A lone phenylalanine, set in a helix beside a proline, is the most distinctive residue of the site considered here. It belongs to an ABM domain-containing protein from Arthrobacter, against which a ranked series of nanobody variants is compared. Every structure and binding outcome described below is computed rather than measured.

The target sequence is: MRSSCWSDVPLPRKKPKLILEHATLTIRPDGHEAFLAAFPQIRAHLVASRGCRSVDLYPSVDREDVYLLRVAWDTLEDHTEVFPGSEHGRAVLAELQDHVQSLDIVHFGGVPVSTSA

The starting nanobody, of 116 residues, is: QLQLVESGGGLVQAGGSMRLSCAASGTISYYNMGWHRQAPGKQRELVAKILLKTPSYDDSVKGRFTISRDNTKNTVYLQMNSLKVEDTAVYYCAARNILGSNIRYWGQGTQVTVSS

Predicted structure:
Amino acid sequence: MRSSCWSDVPLPRKKPKLILEHATLTIRPDGHEAFLAAFPQIRAHLVASRGCRSVDLYPSVDREDVYLLRVAWDTLEDHTEVFPGSEHGRAVLAELQDHVQSLDIVHFGGVPVSTSA
Amino acid sequence: QLQLVESGGGLVQAGGSMRLSCAASGTISYYNMGWHRQAPGKQRELVAKILLKTPSYDDSVKGRFTISRDNTKNTVYLQMNSLKVEDTAVYYCAARNILGSNIRYWGQGTQVTVSS
Repeated sequence: MRSSCWSDVPLPRKKPKLILEHATLTIRPDGHEAFLAAFPQIRAHLVASRGCRSVDLYPSVDREDVYLLRVAWDTLEDHTEVFPGSEHGRAVLAELQDHVQSLDIVHFGGVPVSTSA
Repeated sequence: QLQLVESGGGLVQAGGSMRLSCAASGTISYYNMGWHRQAPGKQRELVAKILLKTPSYDDSVKGRFTISRDNTKNTVYLQMNSLKVEDTAVYYCAARNILGSNIRYWGQGTQVTVSS
């Protein structure tokens, strides 16, 4: 029996690799208003970044000083390699560093895991 | 790949001060930067690290050492005051990308010798 399915695709391979960035931001206790006022500029830079598809900010319901910044990227490299060296990456850091006490970033694949129970 | 080069080490008498520099070959803005040290016959240990604008220190150096960074010059500093003979070690600059990599980059080290 021959396995030939892998090599018989004649169409151009287009594999968008959606990557979800989850950045947990801890904001200085007295910095929430200033952070939220600055966020439109942060969002504008992220939206303008190569490979960025969406930008959403969610307040934590459990912790008053915590937000989730969720960014969808075309590829991991768009965020981890291109963005930090770009004018947009520098601008986002400049805005964040005055408001954010700490951050933690995790990347996820954009295809949900499905299981039959 | 990020390259790190330390400088500023040397001989200093106890009670003295010294400033180490770590020059990076690229942008460090999104890196957790740190200093480690290794005394003869001992394991390498963390001395100080800085994430964004937030430094943290090993208890043995707290109040005496100050870590800082200049992202426009891609440089990290360690100001060491009130030096003790026990601070004698090779000091290494380290960097870890905060964007989710386990990869850590190291410099070649600079010797600090504190004489009594």

Numbering is sequential along each chain and follows no antibody scheme. In the starting model, the binder's Tyr30, in CDR1, rests against that phenylalanine, target Phe83, and its helical surroundings. In CDR2, binder Leu52, Lys53 and Thr54 meet the stretch from target Gln97 to Leu103, where a helix gives way to a loop and a strand. In CDR3, binder Leu99 lies against target Thr80 and Pro84. Each mutant is made from and compared with the current lead, initially the starting design.

## I98V

Binder Ile98, in CDR3, only grazes the target's strand residues Leu103 and Ile105, and valine shortens it by one carbon. Relative to the current lead, I98V is predicted to be detrimental to binding. The mutant cannot be placed reliably on the target, so the cause is uncertain, but isoleucine may matter more than its light contacts suggest.

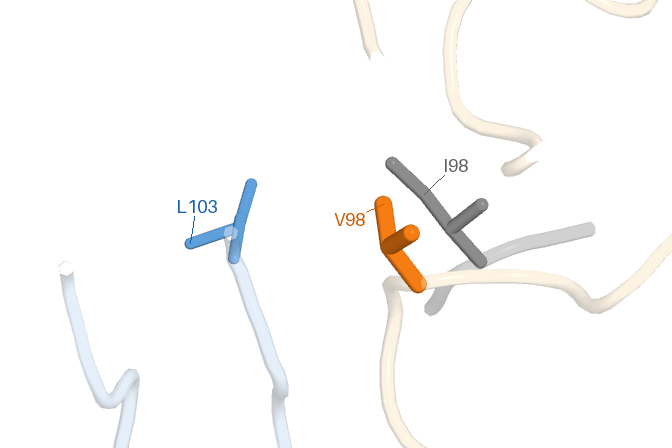
I98V beside target Leu103, with the old side chain gray, the new one orange and target residues blue. Each close-up shows one of several predicted models, with close polar atoms joined by dashes; the discussion ignores those that don't recur across predictions.

## L99S

Serine puts a small hydroxyl group in place of binder Leu99, which leans on target Thr80 and Pro84. The takeaway for L99S is that predicted binding deteriorates. No dependable arrangement of the complex emerges. A plausible reading is that serine is too short and polar to cover this helical surface.

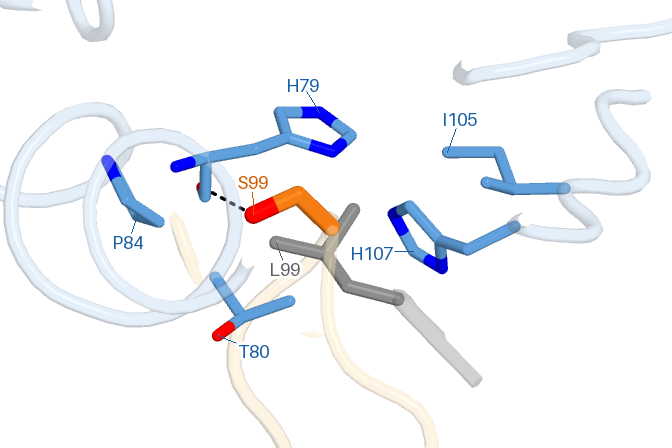
L99S with target His79, Thr80, Pro84, Ile105 and His107.

## I98E

This substitution brings a negative charge to binder position 98, where isoleucine brushes target Leu103 and Ile105. With I98E installed, the nanobody is expected to prove an inferior binder. Its position on the target is unresolved. Taken with valine, the result suggests that the full nonpolar bulk of isoleucine is useful, either against the strand or in shaping CDR3.

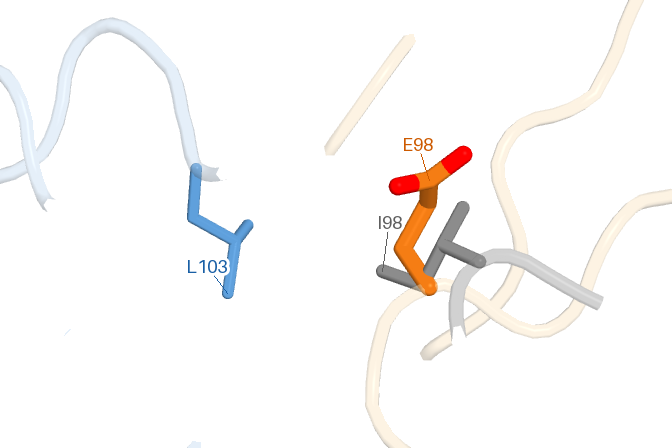
I98E next to target Leu103.

## Y30D in the starting design

Aspartate replaces binder Tyr30, which contacts target Phe83, Pro84 and Leu93 and forms a hydrogen bond to the backbone of Gly89. What Y30D does to predicted binding is reduce it sharply. The model offers no trustworthy complex to inspect, but a short carboxylate, costly to strip of water, is probably a poor partner for these nonpolar residues. The starting design remains the current lead.

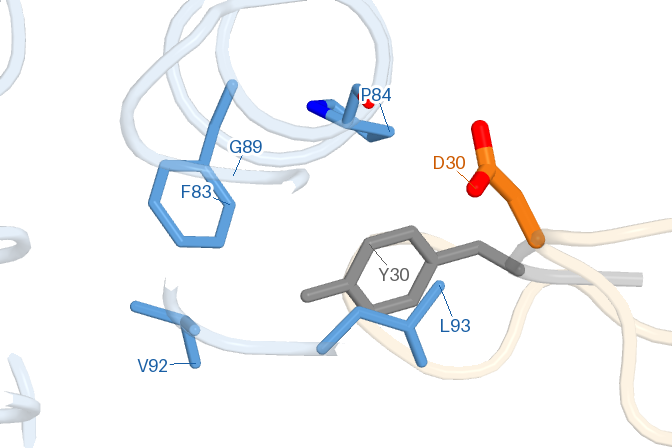
Y30D among target Phe83, Pro84, Gly89, Val92 and Leu93.

## L99Y

Binder Leu99, in contact with target Thr80 and Pro84, becomes a larger, aromatic tyrosine. The L99Y change helps modelled binding, and this mutant becomes the current lead. Tyrosine keeps both partners and adds target His79, Phe83 and Ile105, reaching from helix to strand. This broader coverage appears to outweigh the loss of contact between binder Tyr30 and target Leu93.

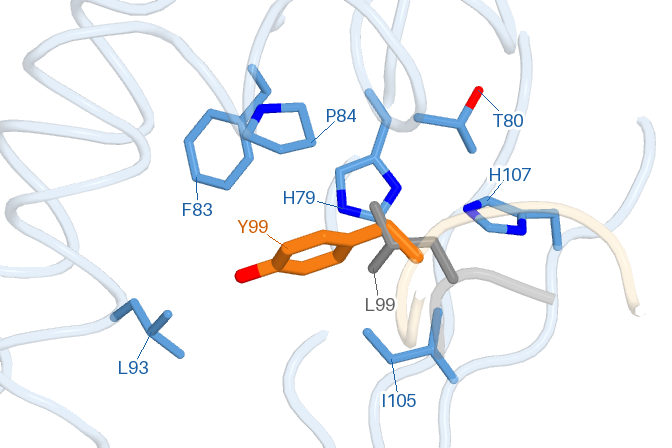
L99Y with target His79, Thr80, Phe83, Pro84 and Ile105.

## L52V

In the current lead, binder Leu52 of CDR2 sits against Val100 in the target's loop, and the substitution shortens it to valine. L52V is likely, by prediction, to be detrimental to binding, so leucine stays. Valine meets target Leu93 and Gln97 instead. Being shorter and branched nearer the backbone, it may fill the space between helix and loop less well.

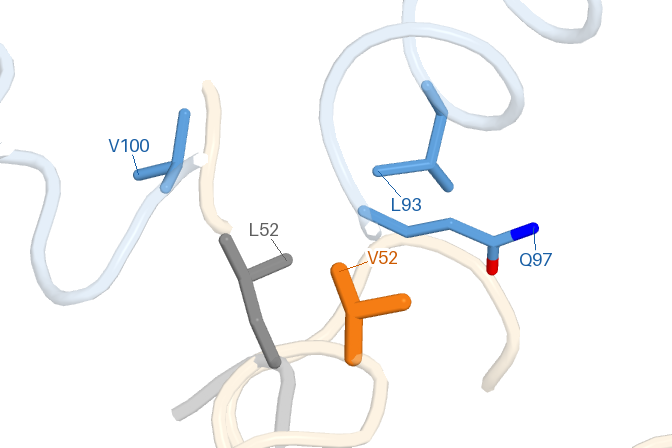
L52V near target Leu93, Gln97 and Val100.

## K53R

Binder Lys53 lies along target Gln97 and forms a salt bridge with Asp98, and arginine preserves its positive charge. For K53R, the upshot is that computed binding holds steady, and the current lead is unchanged. Arginine reproduces both interactions, so its broader charged group apparently adds little.

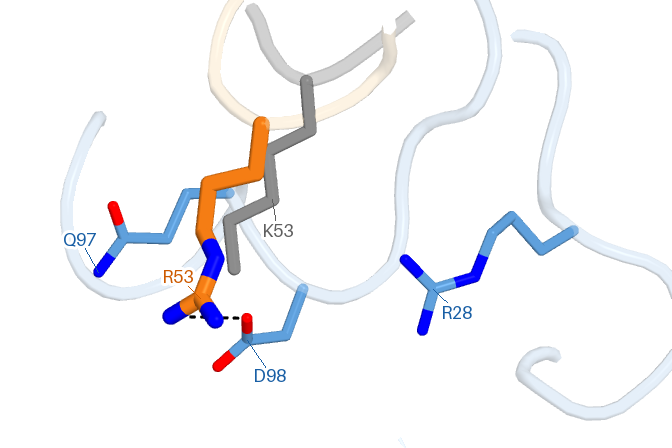
K53R with target Arg28, Gln97 and Asp98.

## Y30D alongside Tyr99

Aspartate again replaces binder Tyr30, whose target partner is now Pro84 alone. Carrying Y30D, the nanobody is predicted to be a poorer binder, and the substitution is dropped. Aspartate only skims target Pro84 and Leu93. Elsewhere, binder Thr54 gains contact with target Gln101 while binder Tyr99 loses target Ile105, suggesting that looser packing at CDR1 shifts the wider interface.

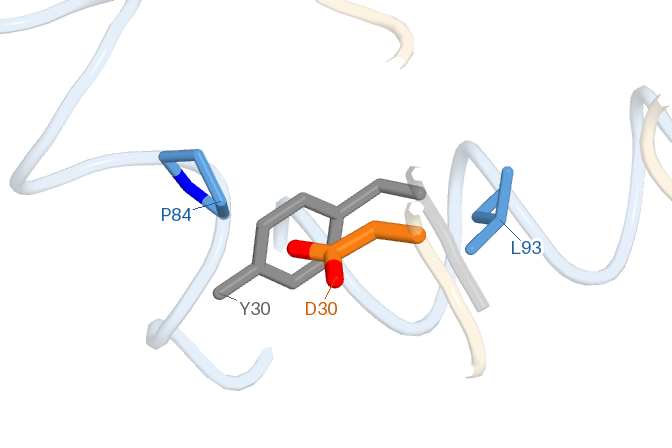
Y30D beside target Pro84 and Leu93.

## Y99V

Valine takes the place of binder Tyr99, which spans target His79, Thr80, Phe83, Pro84 and Ile105. The effect of Y99V on modelled binding is to reduce it greatly. Valine retains target His79 and Ile105 and makes a backbone hydrogen bond to His107, but gives up the rest of the helical patch. Binder Tyr30 picks up target Leu93, and binder Leu52 picks up target Leu96. These gains seem unable to replace the ring, and tyrosine is kept.

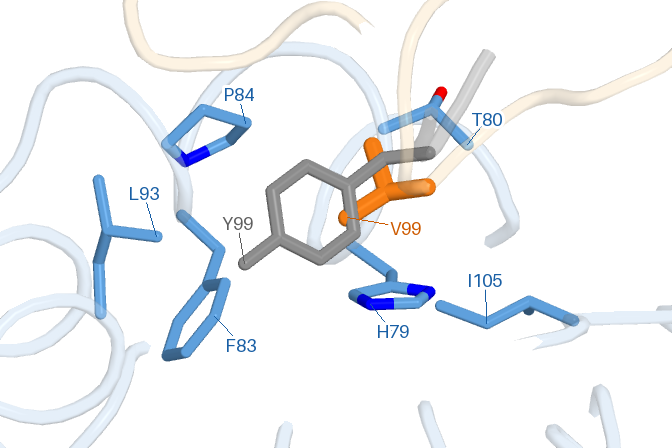
Y99V among target His79, Thr80, Phe83, Pro84 and Ile105.

## G100L

Binder Gly100, in CDR3, makes only glancing contact with target Thr80, and leucine gives it a nonpolar side chain. The G100L change is predicted to help binding, and it joins L99Y in the current lead. Leucine settles against target Thr80, probably burying more of the helix beside binder Tyr99, and may also make the loop less flexible. In CDR2, binder Thr54 gains a hydrogen bond to the backbone of target Val100.

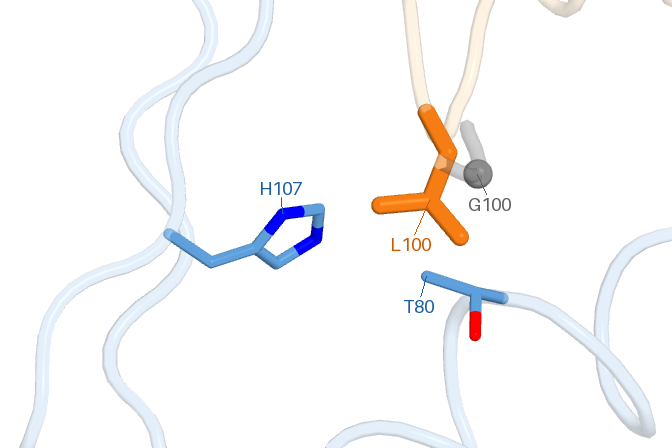
G100L with target Thr80 and His107.

## Y30D alongside Tyr99 and Leu100

Binder Tyr30, still resting on target Pro84, is changed to aspartate in this new background. Against the current lead, Y30D is expected to be severely detrimental to binding and is not retained. Aspartate scarcely reaches the proline. The CDR3 substitutions apparently do not remove the preference for an uncharged side chain able to cover it.

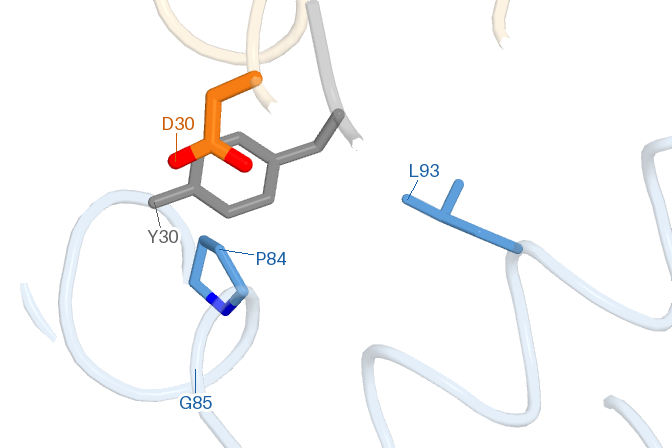
Y30D near target Pro84, Gly85 and Leu93.

## K53Q

Glutamine removes the charge of binder Lys53, the partner of target Gln97 and Asp98. The message from K53Q is that predicted binding stays about level, and the current lead keeps lysine. Glutamine still lies against target Gln97 but forms no salt bridge. The ion pair therefore seems to contribute little, perhaps because water competes for both charges.

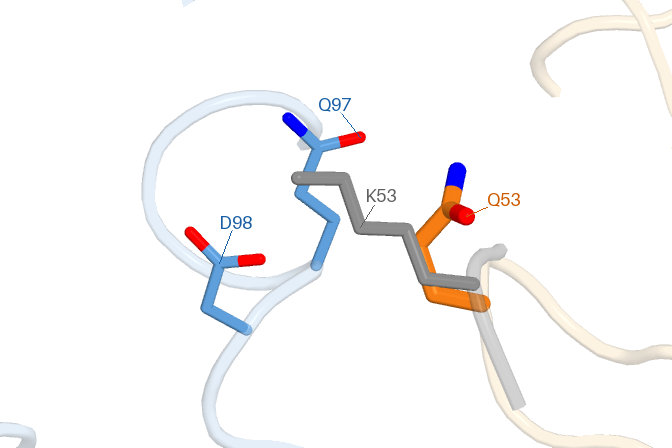
K53Q beside target Gln97 and Asp98.

## T54F

Binder Thr54, hydrogen-bonded to the backbone of target Val100, becomes phenylalanine. With T54F in place, the nanobody is modelled as a roughly equivalent binder, so threonine remains. The hydrogen bond disappears, while the new residue lies against target Arg28, Asp98, His99, Val100 and Gln101. The added packing may just repay the lost polar interaction.

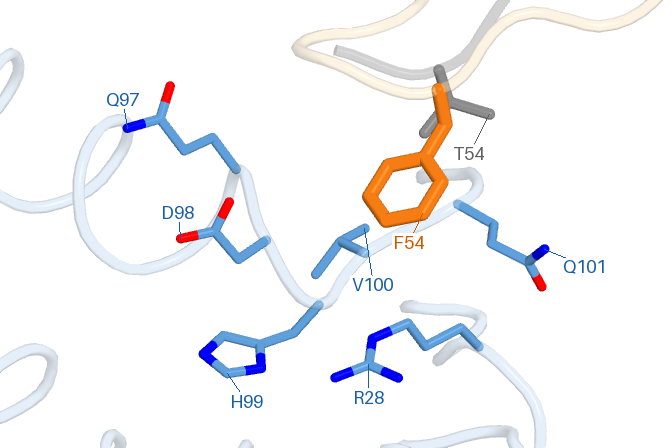
T54F with target Arg28 and the stretch from Gln97 to Gln101.

## Y99H

Histidine offers a smaller, more polar ring than binder Tyr99, which covers target His79, Thr80, Phe83, Pro84 and Ile105. What Y99H does to computed binding is lower it substantially, and the mutant is set aside. Histidine holds the helical contacts but misses target Ile105. Aromatic character alone thus seems insufficient, and tyrosine's reach or larger nonpolar surface probably matters.

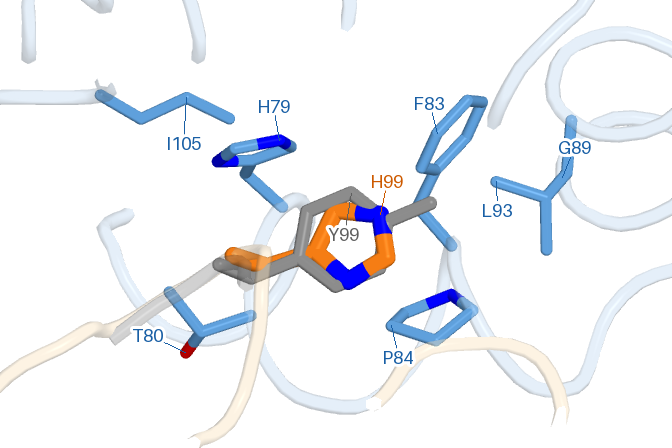
Y99H against target His79, Thr80, Phe83, Pro84 and Ile105.

## N32V

Binder Asn32, in CDR1, has no persistent contact with the target and is replaced by valine. The N32V change helps predicted binding and is carried into the current lead. Valine makes no lasting contact either, so direct interactions do not explain the result. An effect on the conformation of the binder's loops is possible but speculative.

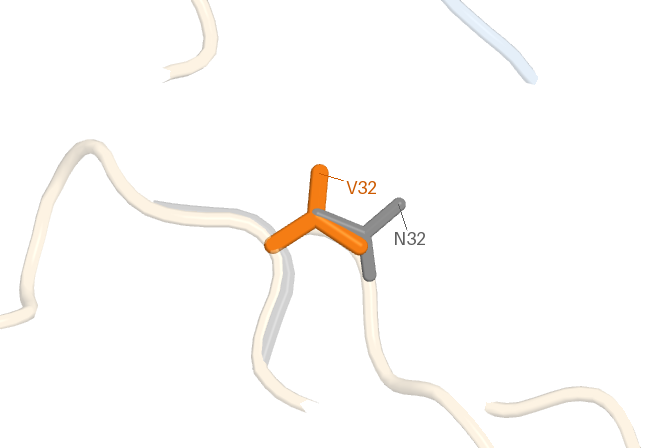
N32V, with no target residue close enough to be drawn.

## Y99N

Asparagine puts a short amide where binder Tyr99 bridges target Ile105 and the helical patch around Phe83. Relative to the current lead, Y99N is predicted to be highly detrimental to binding, and tyrosine stays. Asparagine touches only target His79, to which it also hydrogen-bonds, and binder Leu52 loses a contact it had with target Leu93. As with valine, a new hydrogen bond appears to be poor compensation for broad packing.

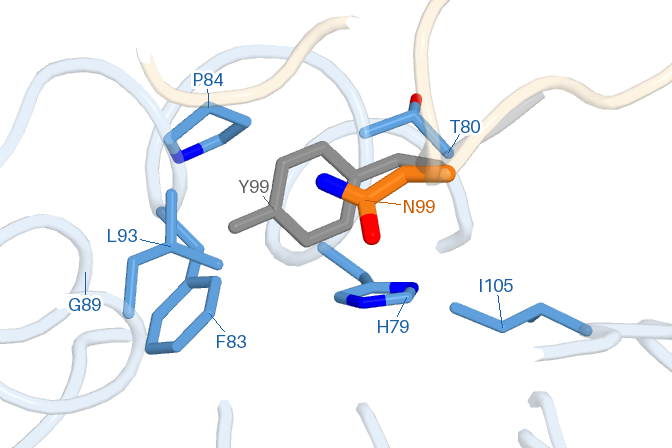
Y99N with target His79, Thr80, Phe83, Pro84 and Ile105.

## T54L

Leucine replaces binder Thr54, whose hydrogen bond is to the backbone of target Val100. The takeaway for T54L is that modelled binding deteriorates steeply, leaving the current lead unchanged. Leucine loses the bond and contacts target Arg28, Gln97, Asp98, His99 and Val100. Since phenylalanine tolerates the same loss, a branched aliphatic group may compensate less well than a flat ring on this largely polar surface. The two mutants also differ at binder position 32, however, which limits the comparison.

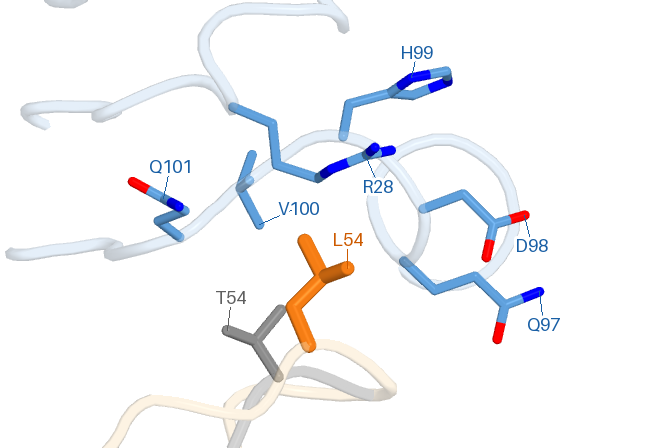
T54L beside target Arg28 and the stretch from Gln97 to Gln101.

## Y30I

Binder Tyr30, lying on target Pro84, is exchanged for isoleucine. With Y30I installed, the nanobody is expected to prove a comparable binder, and tyrosine is retained. Isoleucine preserves the proline contact. Set beside the aspartate mutants, this suggests that the position needs nonpolar bulk but, in this background, neither a ring nor a hydroxyl group.

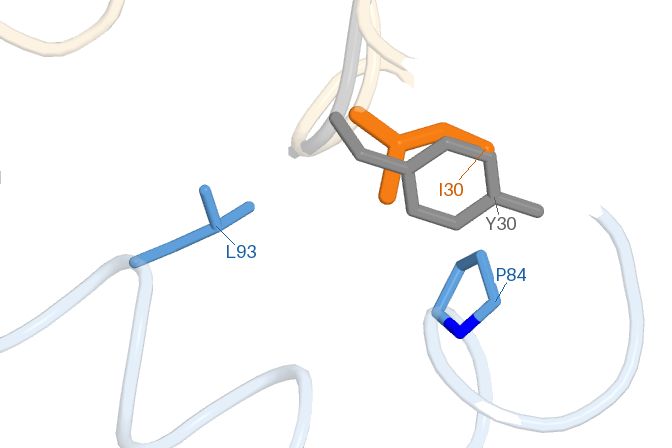
Y30I near target Pro84 and Leu93.

## The preferred design and its interface

The best design of the series combines N32V, L99Y and G100L. Its predicted binding is far better than that of the start, and its interface is modelled with confidence.

Its sequence is: QLQLVESGGGLVQAGGSMRLSCAASGTISYYVMGWHRQAPGKQRELVAKILLKTPSYDDSVKGRFTISRDNTKNTVYLQMNSLKVEDTAVYYCAARNIYLSNIRYWGQGTQVTVSS

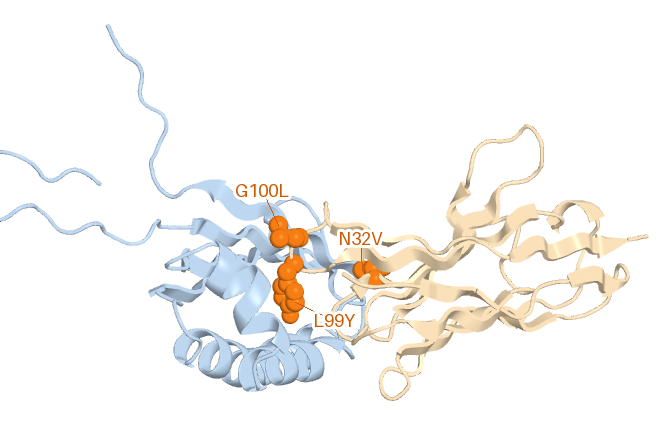
The whole final complex, with the target pale blue, the binder pale orange and side chains that differ from the start as orange spheres.

The predictions favor a binder that covers the target's helical patch and neighboring strand with large, mostly nonpolar side chains. Tyrosine at binder position 99 is central, joining target His79, Thr80, Phe83 and Pro84 to Ile105. It is flanked by binder Ile98 on target Leu103 and binder Leu100 on target Thr80, while tyrosine or isoleucine at binder position 30 covers target Pro84. Valine is preferred to asparagine at binder position 32, for reasons the contacts leave open.

In CDR2, binder Leu51 touches target Ser102, although no substitution tests it, and binder Leu52, favored over valine, finally rests on target Leu93, Leu96 and Gln97. Binder position 53 accepts lysine, arginine or glutamine, so its charge appears optional. Position 54 is served by a hydrogen-bonding threonine, or about equally by phenylalanine in the background tested. On the binder, the predictions argue against smaller residues at 99, acidic residues at 30 or 98, shortening to valine at 52 or 98, and leucine at 54.